Scientist: An arginine sits on a loop of our target, an ArsC family transcriptional regulator, within reach of both chains of an antibody Fv.

The target sequence is: MKKILFVCTHNAGRSQIAEGYMNARYGNRFQAFSAGSEPVESINPYAVYTMAEIGIDIRDQRPKLIDDFDGIEMDLLITLCDSGTCPLFPWAKETIHQTFPDPSKITGTEEEIQAGVREIRDAITTWIDESFGKA

The starting Fv is: VH: QVQLQESGPGLVAPSQSLSITCTVSGFSLTSYGVNWVRQPPGKGLEWLGMILSKGSTSYNSALKSRLSISKDNSKSQVFLKMNSLHTDDTARYYCARDDHYSFAYWGQGTTVTVSS VL: DIVLTQSPASLSASVGETVTITCRASGNVWLLLAWYQQKQGKSPQLLVYYAKFLADGVPSRFSGSGSGTQYSLKINSLQPDDFGSYYCQHSSGNTRTFGGGTKLEIK

Backbone model:
């Protein structure tokens, strides 16, 4: 079982979506975690809503500080934040940088916000499928 | 089991200070924030303030100058202090765990009466 | 600070009826809206969080809805145990604020 750590700044949206998706669809091959450099208290409700739309319940996932993983070796670190702002994590065998838009920065009507977060979810889940979907 | 229990003085004179302790079990104060809420007799709920899992605090702006919230993670205790009490501060005082920006777990509350 | 306006302030209804309570925010609360039931002499009980998710053990006759500044709690097929007070509550980053409450009384 390979260990993957997804990281974004607040660990409320992008990395929670990635953790939830990886564990739900690829949990037979990977154990995914997520963390942030400046975690908030709880997961973003728009991330919860959009993941529920594809049958994945992430309500029990929580933002965590990346330092909580100090000394824990990961097979892979995947940073989802802007490349110049991602925290360092020296216990990963390999690092991939793959930036996605921050869902908390989407503005507009409620429908536009939900659509924008859905697009970010789809971008993340598609990237995971393309990157890890082969046996 | 997640539990919270408030312990306070019962009766306090005006102009004095109120101290209430919230003792928690079944979860770590390093993982969840705690909120303080009061309810005057026959009235609605009023949020007083909170302490987040990492120790930062925020307060109801109308009461901020009189409130102080602190905690001891190792003792699983959260402390509310309110200075310069008025009779209007008579209420039932609750602590509640913050999760999903809401409060699924509440203490039973403790009644504080401010009277001469 | 965001102000929540709950309506109605009180409501009389019969067992078996369907009622709706509304909560209007003075600004967008981004689905960070919860509903509570409080029976006399008891602590509040969470019914709904994130606008529409039922808390554990809450019957499906309760439902939350809304977005932006407008939110509602609907109670289908009122039961005797449903009479009491109801509060909405929002979160705005650093604050939590309650609505003024709605007292639901038996007709």
């Amino acid at each position: 079982m390979k260990k993957i750590l997804f990281v974004c700044t607040h660990n409320a949206g992008r990395s929670q979506i990635a953790e939830g998706y990886m564990n739900a669809r690829y949990g037979n091959r990977f154990q995914a975690f997520s963390a942030g450099s400046e975690p908030v208290e709880s997961i973003n409700p728009y991330a919860v809503y959009t993941m529920a739309e594809i049958g994945i319940d992430i309500r029990d996932q929580r933002p965590k500080l990346i330092d909580d993983f100090d000394g824990i070796e990961m097979d892979l670190l995947i940073t989802l934040c802007d490349s110049g702002t991602c925290p360092l994590f020296p216990w990963a065998k390999e690092t991939i940088h793959q930036t996605f838009p921050d869902p908390s920065k989407i503005t507009g009507t409620e429908e536009e916000i939900q659509a924008g977060v859905r697009e970010i979810r789809d971008a993340i889940t598609t990237w995971i499928d393309e990157s890890f979907g082969k046996a | 089991q997640v539990q919270l229990q408030e312990s306070g003085p019962g009766l306090v004179a005006p102009s004095q200070s109120l101290s209430i302790t919230c003792t928690v079990s079944g979860f770590s104060l390093t993982s969840y924030g705690v909120n303080w809420v009061r309810q005057p007799p026959g009235k609605g709920l009023e949020w007083l303030g909170m302490i987040l899992s990492k120790g930062s605090t925020s307060y109801n702006s109308a009461l901020k100058s009189r409130l102080s919230i602190s905690k001891d993670n190792s003792k699983s205790q959260v402390f509310l202090k309110m200075n310069s009490l008025h009779t209007d501060d008579t209420a039932r005082y609750y602590c509640a765990r913050d999760d999903h920006y809401s409060f699924a777990y509440w203490g039973q509350g403790t009644t504080v009466t401010v009277s001469s | 600070d965001i102000v929540l306006t709950q309506s109605p302030a009180s409501l009389s209804a019969s067992v078996g009826e369907t009622v709706t309570i509304t909560c209007r925010a003075s600004g967008n609360v981004w689905l960070l809206l919860a509903w509570y039931q409080q029976k006399q002499g008891k602590s509040p009980q969470l019914l709904v969080y994130y606008a529409k998710f039922l808390a554990d053990g809450v019957p499906s006759r309760f439902s939350g809805s809304g977005s932006g500044t407008q939110y509602s709690l609907k109670i289908n097929s009122l039961q005797p145990d449903d009479f009491g007070s109801y509060y909405c509550q929002h979160s705005s980053g650093n604050t939590r604020t309650f609505g003024g409450g709605t007292k639901l009384e038996i007709k």

Numbering sequentially along each chain, how do they meet?

Colleague: That arginine is target Arg59. The light chain contacts its side chain and the target helix carrying Pro45, Tyr46, Val48 and Tyr49. The heavy chain reaches its backbone and target loop residues Glu41, Ser42 and Arg62. None of these binders has been made or tested, so all structures and outcomes are predictions. Each variant is compared with the template, the best design so far.

Scientist: Does heavy-chain K54W strengthen or weaken the complex?

Colleague: It is predicted to weaken it. The lysine, in CDR-H2, only grazes target Glu41. The variant has no reliable modelled placement, so contacts cannot explain the loss.

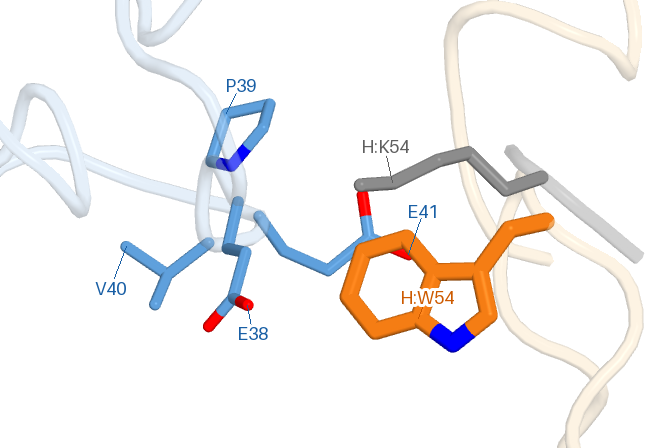
Heavy-chain K54W is shown with the old side chain in gray, the new one in orange, and target Glu38, Pro39, Val40 and Glu41 in blue. These views use one predicted model apiece and draw its polar contacts as dashes; the text follows the consensus of the predictions, so the two can differ.

Scientist: Does light-chain Y50F/L54Q sacrifice binding strength?

Colleague: Yes, predicted strength falls. In CDR-L2, Tyr50 hydrogen-bonds to the target's Ile43 backbone and rests against its Pro45 and Val48, while light-chain Leu54 hardly reaches the target. Losing the tyrosine hydroxyl may matter, but the variant's placement is uncertain and neither substitution is isolated.

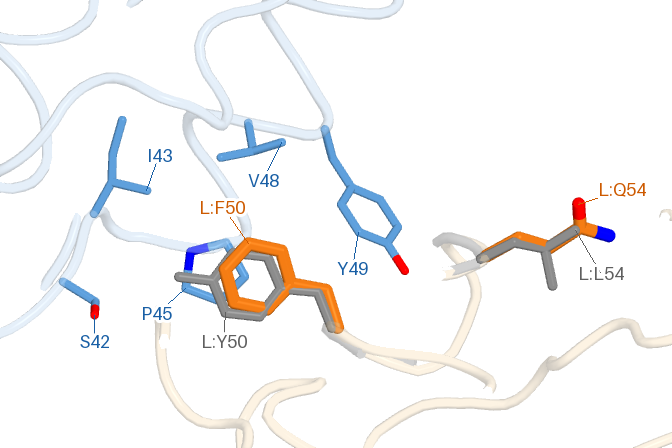
Light-chain Y50F/L54Q is overlaid on the template's pose near target Ile43, Pro45, Val48 and Tyr49.

Scientist: Does heavy-chain L52F with light-chain F53L weaken or strengthen binding?

Colleague: It weakens predicted binding. Heavy-chain Leu52 lies against target Glu41, and light-chain Phe53 covers target Val48, Tyr49 and Arg59. One position gains a ring and the other loses one, but with no dependable structure the cause stays open.

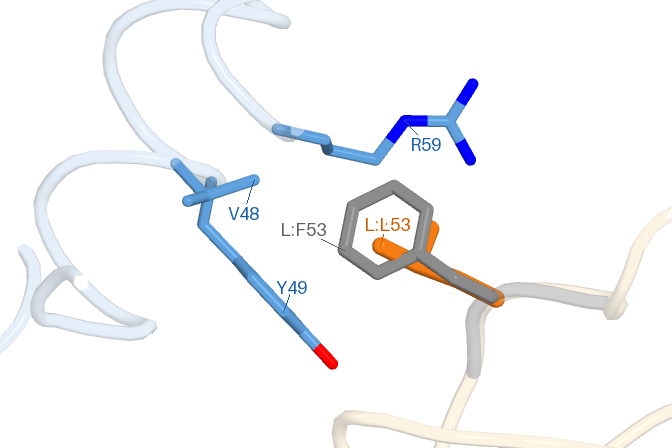
Light-chain F53L is overlaid on the template's pose beside target Val48, Tyr49 and Arg59.

Scientist: Does heavy-chain H100N with light-chain Y49D strengthen or weaken the complex?

Colleague: It greatly strengthens the modelled complex, and becomes the template. In CDR-H3, His100 hydrogen-bonds to target Ser42 and the Arg59 backbone; asparagine's compact amide engages the backbone of target Ile43, Arg59 and Gln61. In the light-chain framework, aspartate replaces tyrosine's hydrogen bond and packing with a salt bridge to target Arg59. Either could drive the gain, which comes despite heavy-chain Asp99 losing its salt bridge to target Arg62.

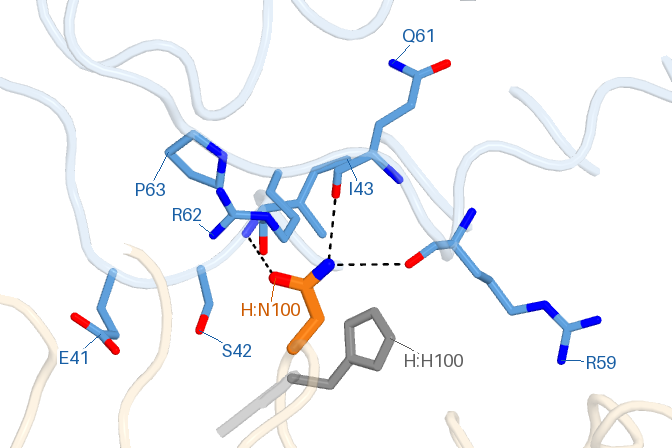
Heavy-chain H100N is shown among target Ser42, Ile43, Arg59, Gln61 and Arg62.

Scientist: Does light-chain W30Y sacrifice binding strength?

Colleague: Yes, a large loss is predicted. In CDR-L1, tryptophan leans on target Glu110, whereas tyrosine lies against target Tyr46 and Ile113. That exchange of partners does not readily explain such a drop.

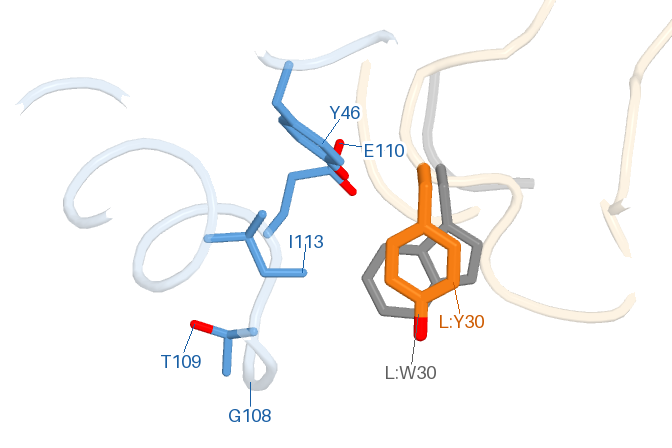
Light-chain W30Y appears beside target Tyr46, Glu110 and Ile113.

Scientist: Does heavy-chain L52Y weaken or strengthen binding?

Colleague: It weakens computed binding sharply. Both side chains contact target Glu41, so the larger ring gains no new partner. Perhaps the space beside this loop suits leucine better than an aromatic, which would also fit the earlier phenylalanine variant.

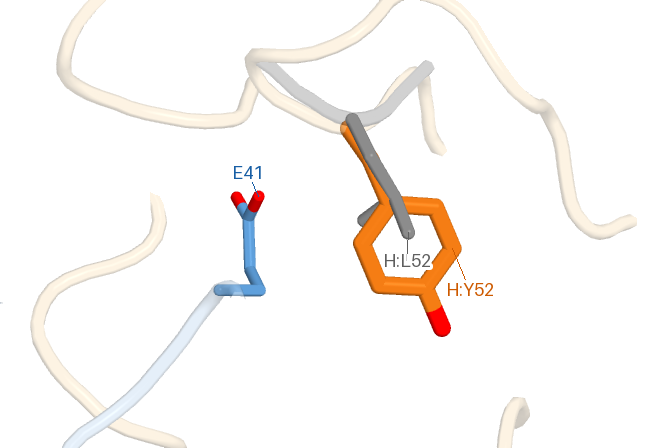
Heavy-chain L52Y is shown next to target Glu41.

Scientist: Does heavy-chain Y32Q with light-chain L31N/K52R strengthen or weaken the complex?

Colleague: The predicted complex is much weaker. Heavy-chain Tyr32 packs against and hydrogen-bonds to target Arg62. Light-chain Leu31 and Lys52 both touch target Tyr49, and the leucine also meets target Glu110. The amides may give up useful nonpolar surface, though the new contacts cannot be trusted.

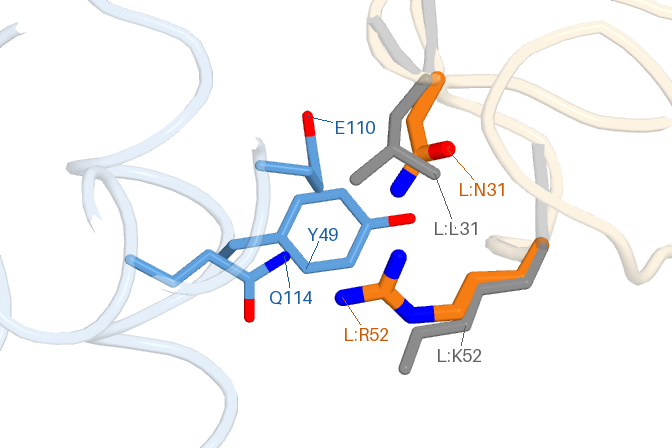
Light-chain L31N/K52R is overlaid on the template's pose near target Tyr49, Glu110 and Gln114.

Scientist: Does heavy-chain Y32D/N100Q sacrifice binding strength?

Colleague: Yes, it is expected to. Glutamine keeps asparagine's hydrogen bonds to the target backbone, and heavy-chain Asp32 and Asp99 form salt bridges with target Arg62. However, that arginine loses the tyrosine ring and its hydrogen bond to heavy-chain Ser31, and now sits near the positive heavy-chain Arg97. New salt bridges may not repay what is disturbed around them.

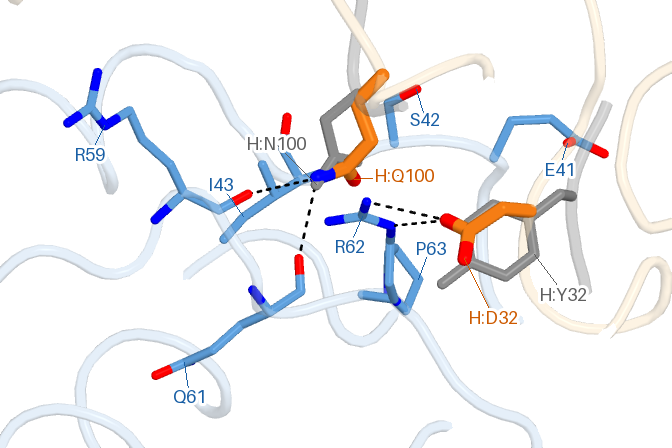
Heavy-chain Y32D/N100Q is shown with target Ile43, Arg59, Gln61 and Arg62.

Scientist: Does light-chain W30D weaken or strengthen binding?

Colleague: It strengthens predicted binding and joins the template. Tryptophan's contact with target Glu110 gives way to packing and a hydrogen bond with target Tyr46. A short hydrogen-bond acceptor plausibly suits this spot better than either aromatic side chain.

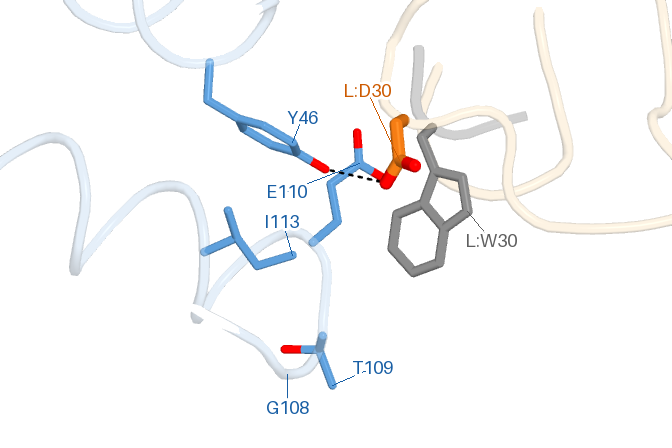
Light-chain W30D appears near target Tyr46, Glu110 and Ile113.

Scientist: Does heavy-chain K54R with light-chain D30G/L31I strengthen or weaken the complex?

Colleague: It strengthens the modelled complex, and all three substitutions carry forward. Arginine settles against target Pro39, which lysine only brushes. Glycine gives up the hydrogen bond to target Tyr46, but isoleucine covers target Pro45, Tyr46 and Tyr49, where leucine meets Tyr49 and Glu110. Better nonpolar packing may outweigh the losses, which include contacts from light-chain Phe53 to target Arg59 and light-chain Gly68 to target Glu110. No single substitution can take the credit.

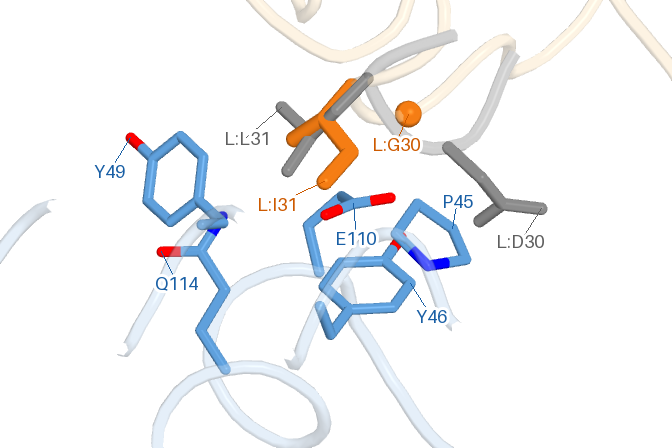
Light-chain D30G/L31I is shown beside target Pro45, Tyr46, Tyr49 and Glu110.

Scientist: Does heavy-chain S53H with light-chain Y50D sacrifice binding strength?

Colleague: Yes, predicted strength drops steeply. Heavy-chain Ser53 hydrogen-bonds to target Glu41 through both backbone and side chain, and light-chain Tyr50 lies across target Pro45, Val48 and Arg59. Histidine may crowd the first site, and aspartate may bury a charge at the second, but the variant's pose is unresolved.

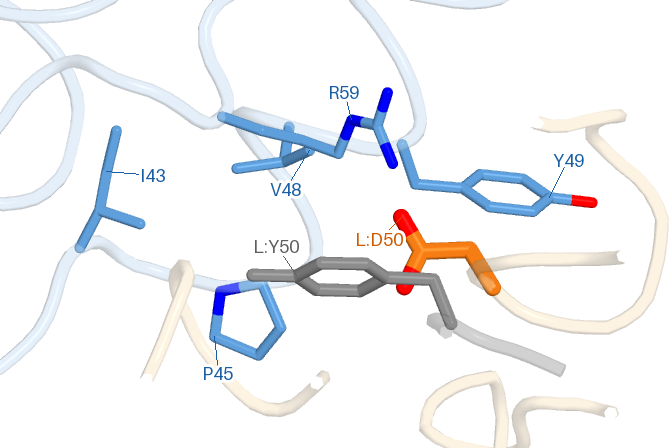
Light-chain Y50D is shown with target Pro45, Val48 and Arg59.

Scientist: Does heavy-chain Y32R/L52Y weaken or strengthen binding?

Colleague: It greatly weakens computed binding. Arginine keeps tyrosine's contact with target Arg62 and adds a hydrogen bond to the target's Asp60 backbone. Heavy-chain Tyr52 still touches target Glu41, but that glutamate loses its hydrogen bond to heavy-chain Gly33. Since L52Y fares badly alone, it may account for much of this loss.

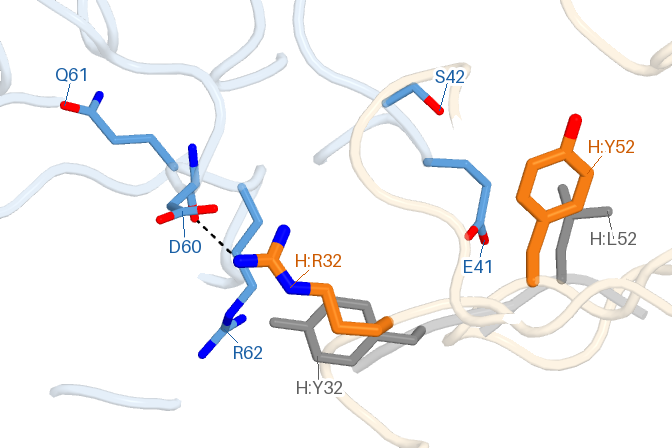
Heavy-chain Y32R/L52Y appears with target Glu41, Asp60 and Arg62.

Scientist: Does light-chain G30I/K52F strengthen or weaken the complex?

Colleague: It is predicted to weaken it severely. Isoleucine rests on target Tyr46, which glycine scarcely reaches, and light-chain Phe53 regains target Arg59. But lysine's packing and hydrogen bond with target Tyr49 vanish, and its replacement finds no lasting partner. Losing that long, polar-tipped side chain is a plausible cause, though the isoleucine may contribute.

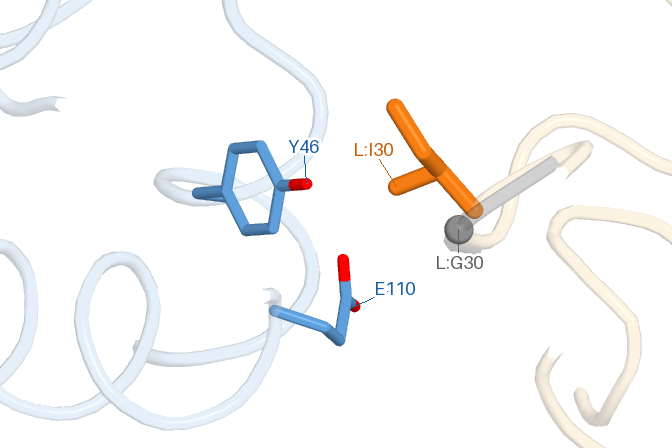
Light-chain G30I is shown near target Tyr46 and Glu110.

Scientist: Does heavy-chain L52N with light-chain Y50I/F53W sacrifice binding strength?

Colleague: Yes, a great deal in the prediction. All three alter existing packing: the leucine against target Glu41, the tyrosine against target Pro45, Val48 and Arg59, and the phenylalanine against target Tyr49 and Ala52. No convincing arrangement emerges to show which matters most.

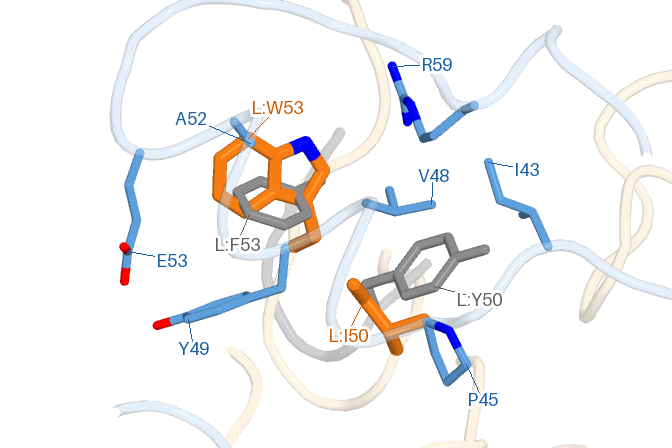
Light-chain Y50I/F53W is shown with target Pro45, Val48, Tyr49, Ala52 and Arg59.

Scientist: Does heavy-chain R54W with light-chain Y50I weaken or strengthen binding?

Colleague: Modelled binding is far weaker. Tryptophan trades arginine's contact with target Pro39 for target Val40 and Glu41. Isoleucine retains only target Val48 among tyrosine's partners, and light-chain Asp49 loses its salt bridge to target Arg59. This suggests the tyrosine helps position that arginine, although tryptophan at this heavy-chain position is also unfavorable alone.

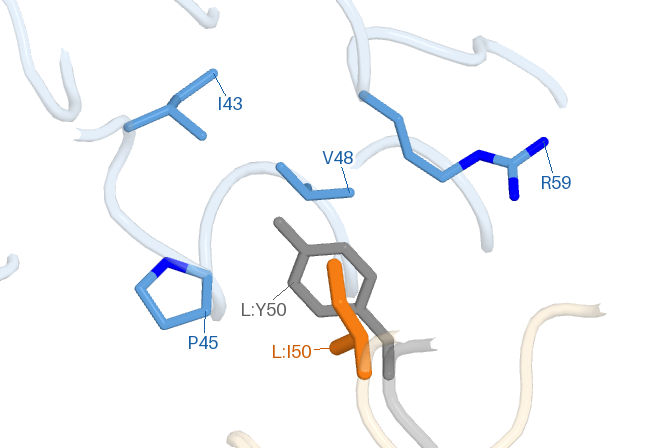
Light-chain Y50I appears beside target Ile43, Pro45, Val48 and Arg59.

Scientist: Does heavy-chain R54Y/Y101I with light-chain Y50T strengthen or weaken the complex?

Colleague: It weakens the predicted complex greatly. Heavy-chain Tyr101 touches target Ser42 and Pro45 and hydrogen-bonds to the target's Ile43 backbone, which an isoleucine side chain cannot do. Threonine lacks the reach of light-chain Tyr50, and the arginine beside target Pro39 goes too. Removing both rings around target Pro45 may be costly, but the resulting geometry is uncertain.

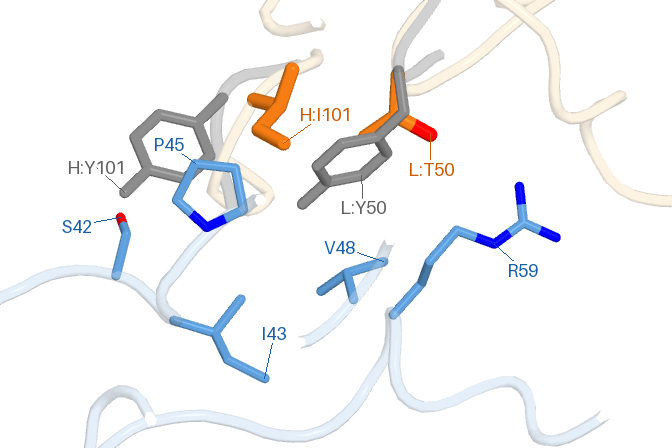
Light-chain Y50T and heavy-chain Y101I are overlaid on the template's pose near target Ser42, Ile43, Pro45, Val48 and Arg59.

Scientist: Does light-chain F53L/S92Q sacrifice binding strength?

Colleague: No, predicted strength improves, and this becomes the template. Leucine keeps phenylalanine's contact with target Ala52 and exchanges target Tyr49 for Arg59, while heavy-chain Gly33 loses its hydrogen bond to target Glu41. Position 92, in CDR-L3, makes no persistent contact either way, so leucine's fit is the likelier explanation, though unproven. That hints that heavy-chain L52F is the liability in the earlier pairing with F53L, albeit on a different template.

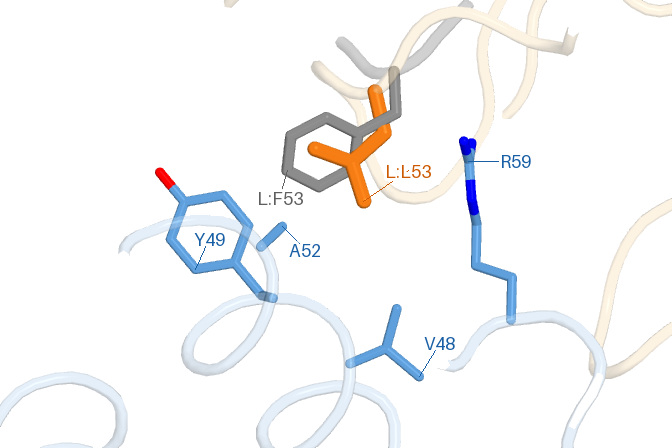
Light-chain F53L is shown with target Val48, Tyr49, Ala52 and Arg59.

Scientist: Which design is best overall?

Colleague: This last template, with heavy-chain K54R/H100N and light-chain W30G/L31I/Y49D/F53L/S92Q. It is predicted to bind far better than the start, and its interface is modelled with confidence.

Its sequence is: VH: QVQLQESGPGLVAPSQSLSITCTVSGFSLTSYGVNWVRQPPGKGLEWLGMILSRGSTSYNSALKSRLSISKDNSKSQVFLKMNSLHTDDTARYYCARDDNYSFAYWGQGTTVTVSS VL: DIVLTQSPASLSASVGETVTITCRASGNVGILLAWYQQKQGKSPQLLVDYAKLLADGVPSRFSGSGSGTQYSLKINSLQPDDFGSYYCQHSQGNTRTFGGGTKLEIK

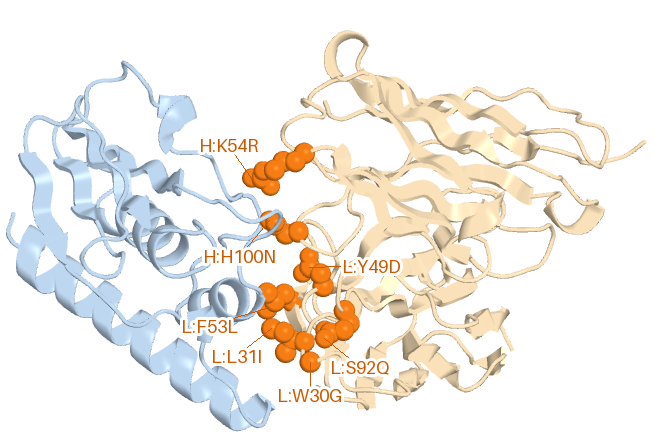
The final complex shows the target in pale blue and the binder in pale orange, with side chains that differ from the start as orange spheres.

Scientist: What does this target want from a binder?

Colleague: The predictions favor surrounding target Arg59 with complementary chemistry: a carboxylate at light-chain 49 for its charge, tyrosine at light-chain 50 and leucine at light-chain 53 for packing, and a short amide at heavy-chain 100 for its backbone and that of target Ile43 and Gln61.

Along the target helix, they favor an aliphatic side chain at light-chain 31, a small residue at light-chain 30, lysine at light-chain 52 against target Tyr49, and tyrosine at heavy-chain 101 against target Pro45. On the loops, they favor heavy-chain Leu52 and Ser53 at target Glu41, heavy-chain Arg54 at target Pro39, and heavy-chain Tyr32 at target Arg62.

They disfavor aromatic residues at heavy-chain 52 and 54, tyrosine at light-chain 30, and every variant that replaces light-chain Tyr50 or heavy-chain Tyr32. Many of these preferences rest on combined substitutions, so they are firmer as a pattern than at any one position.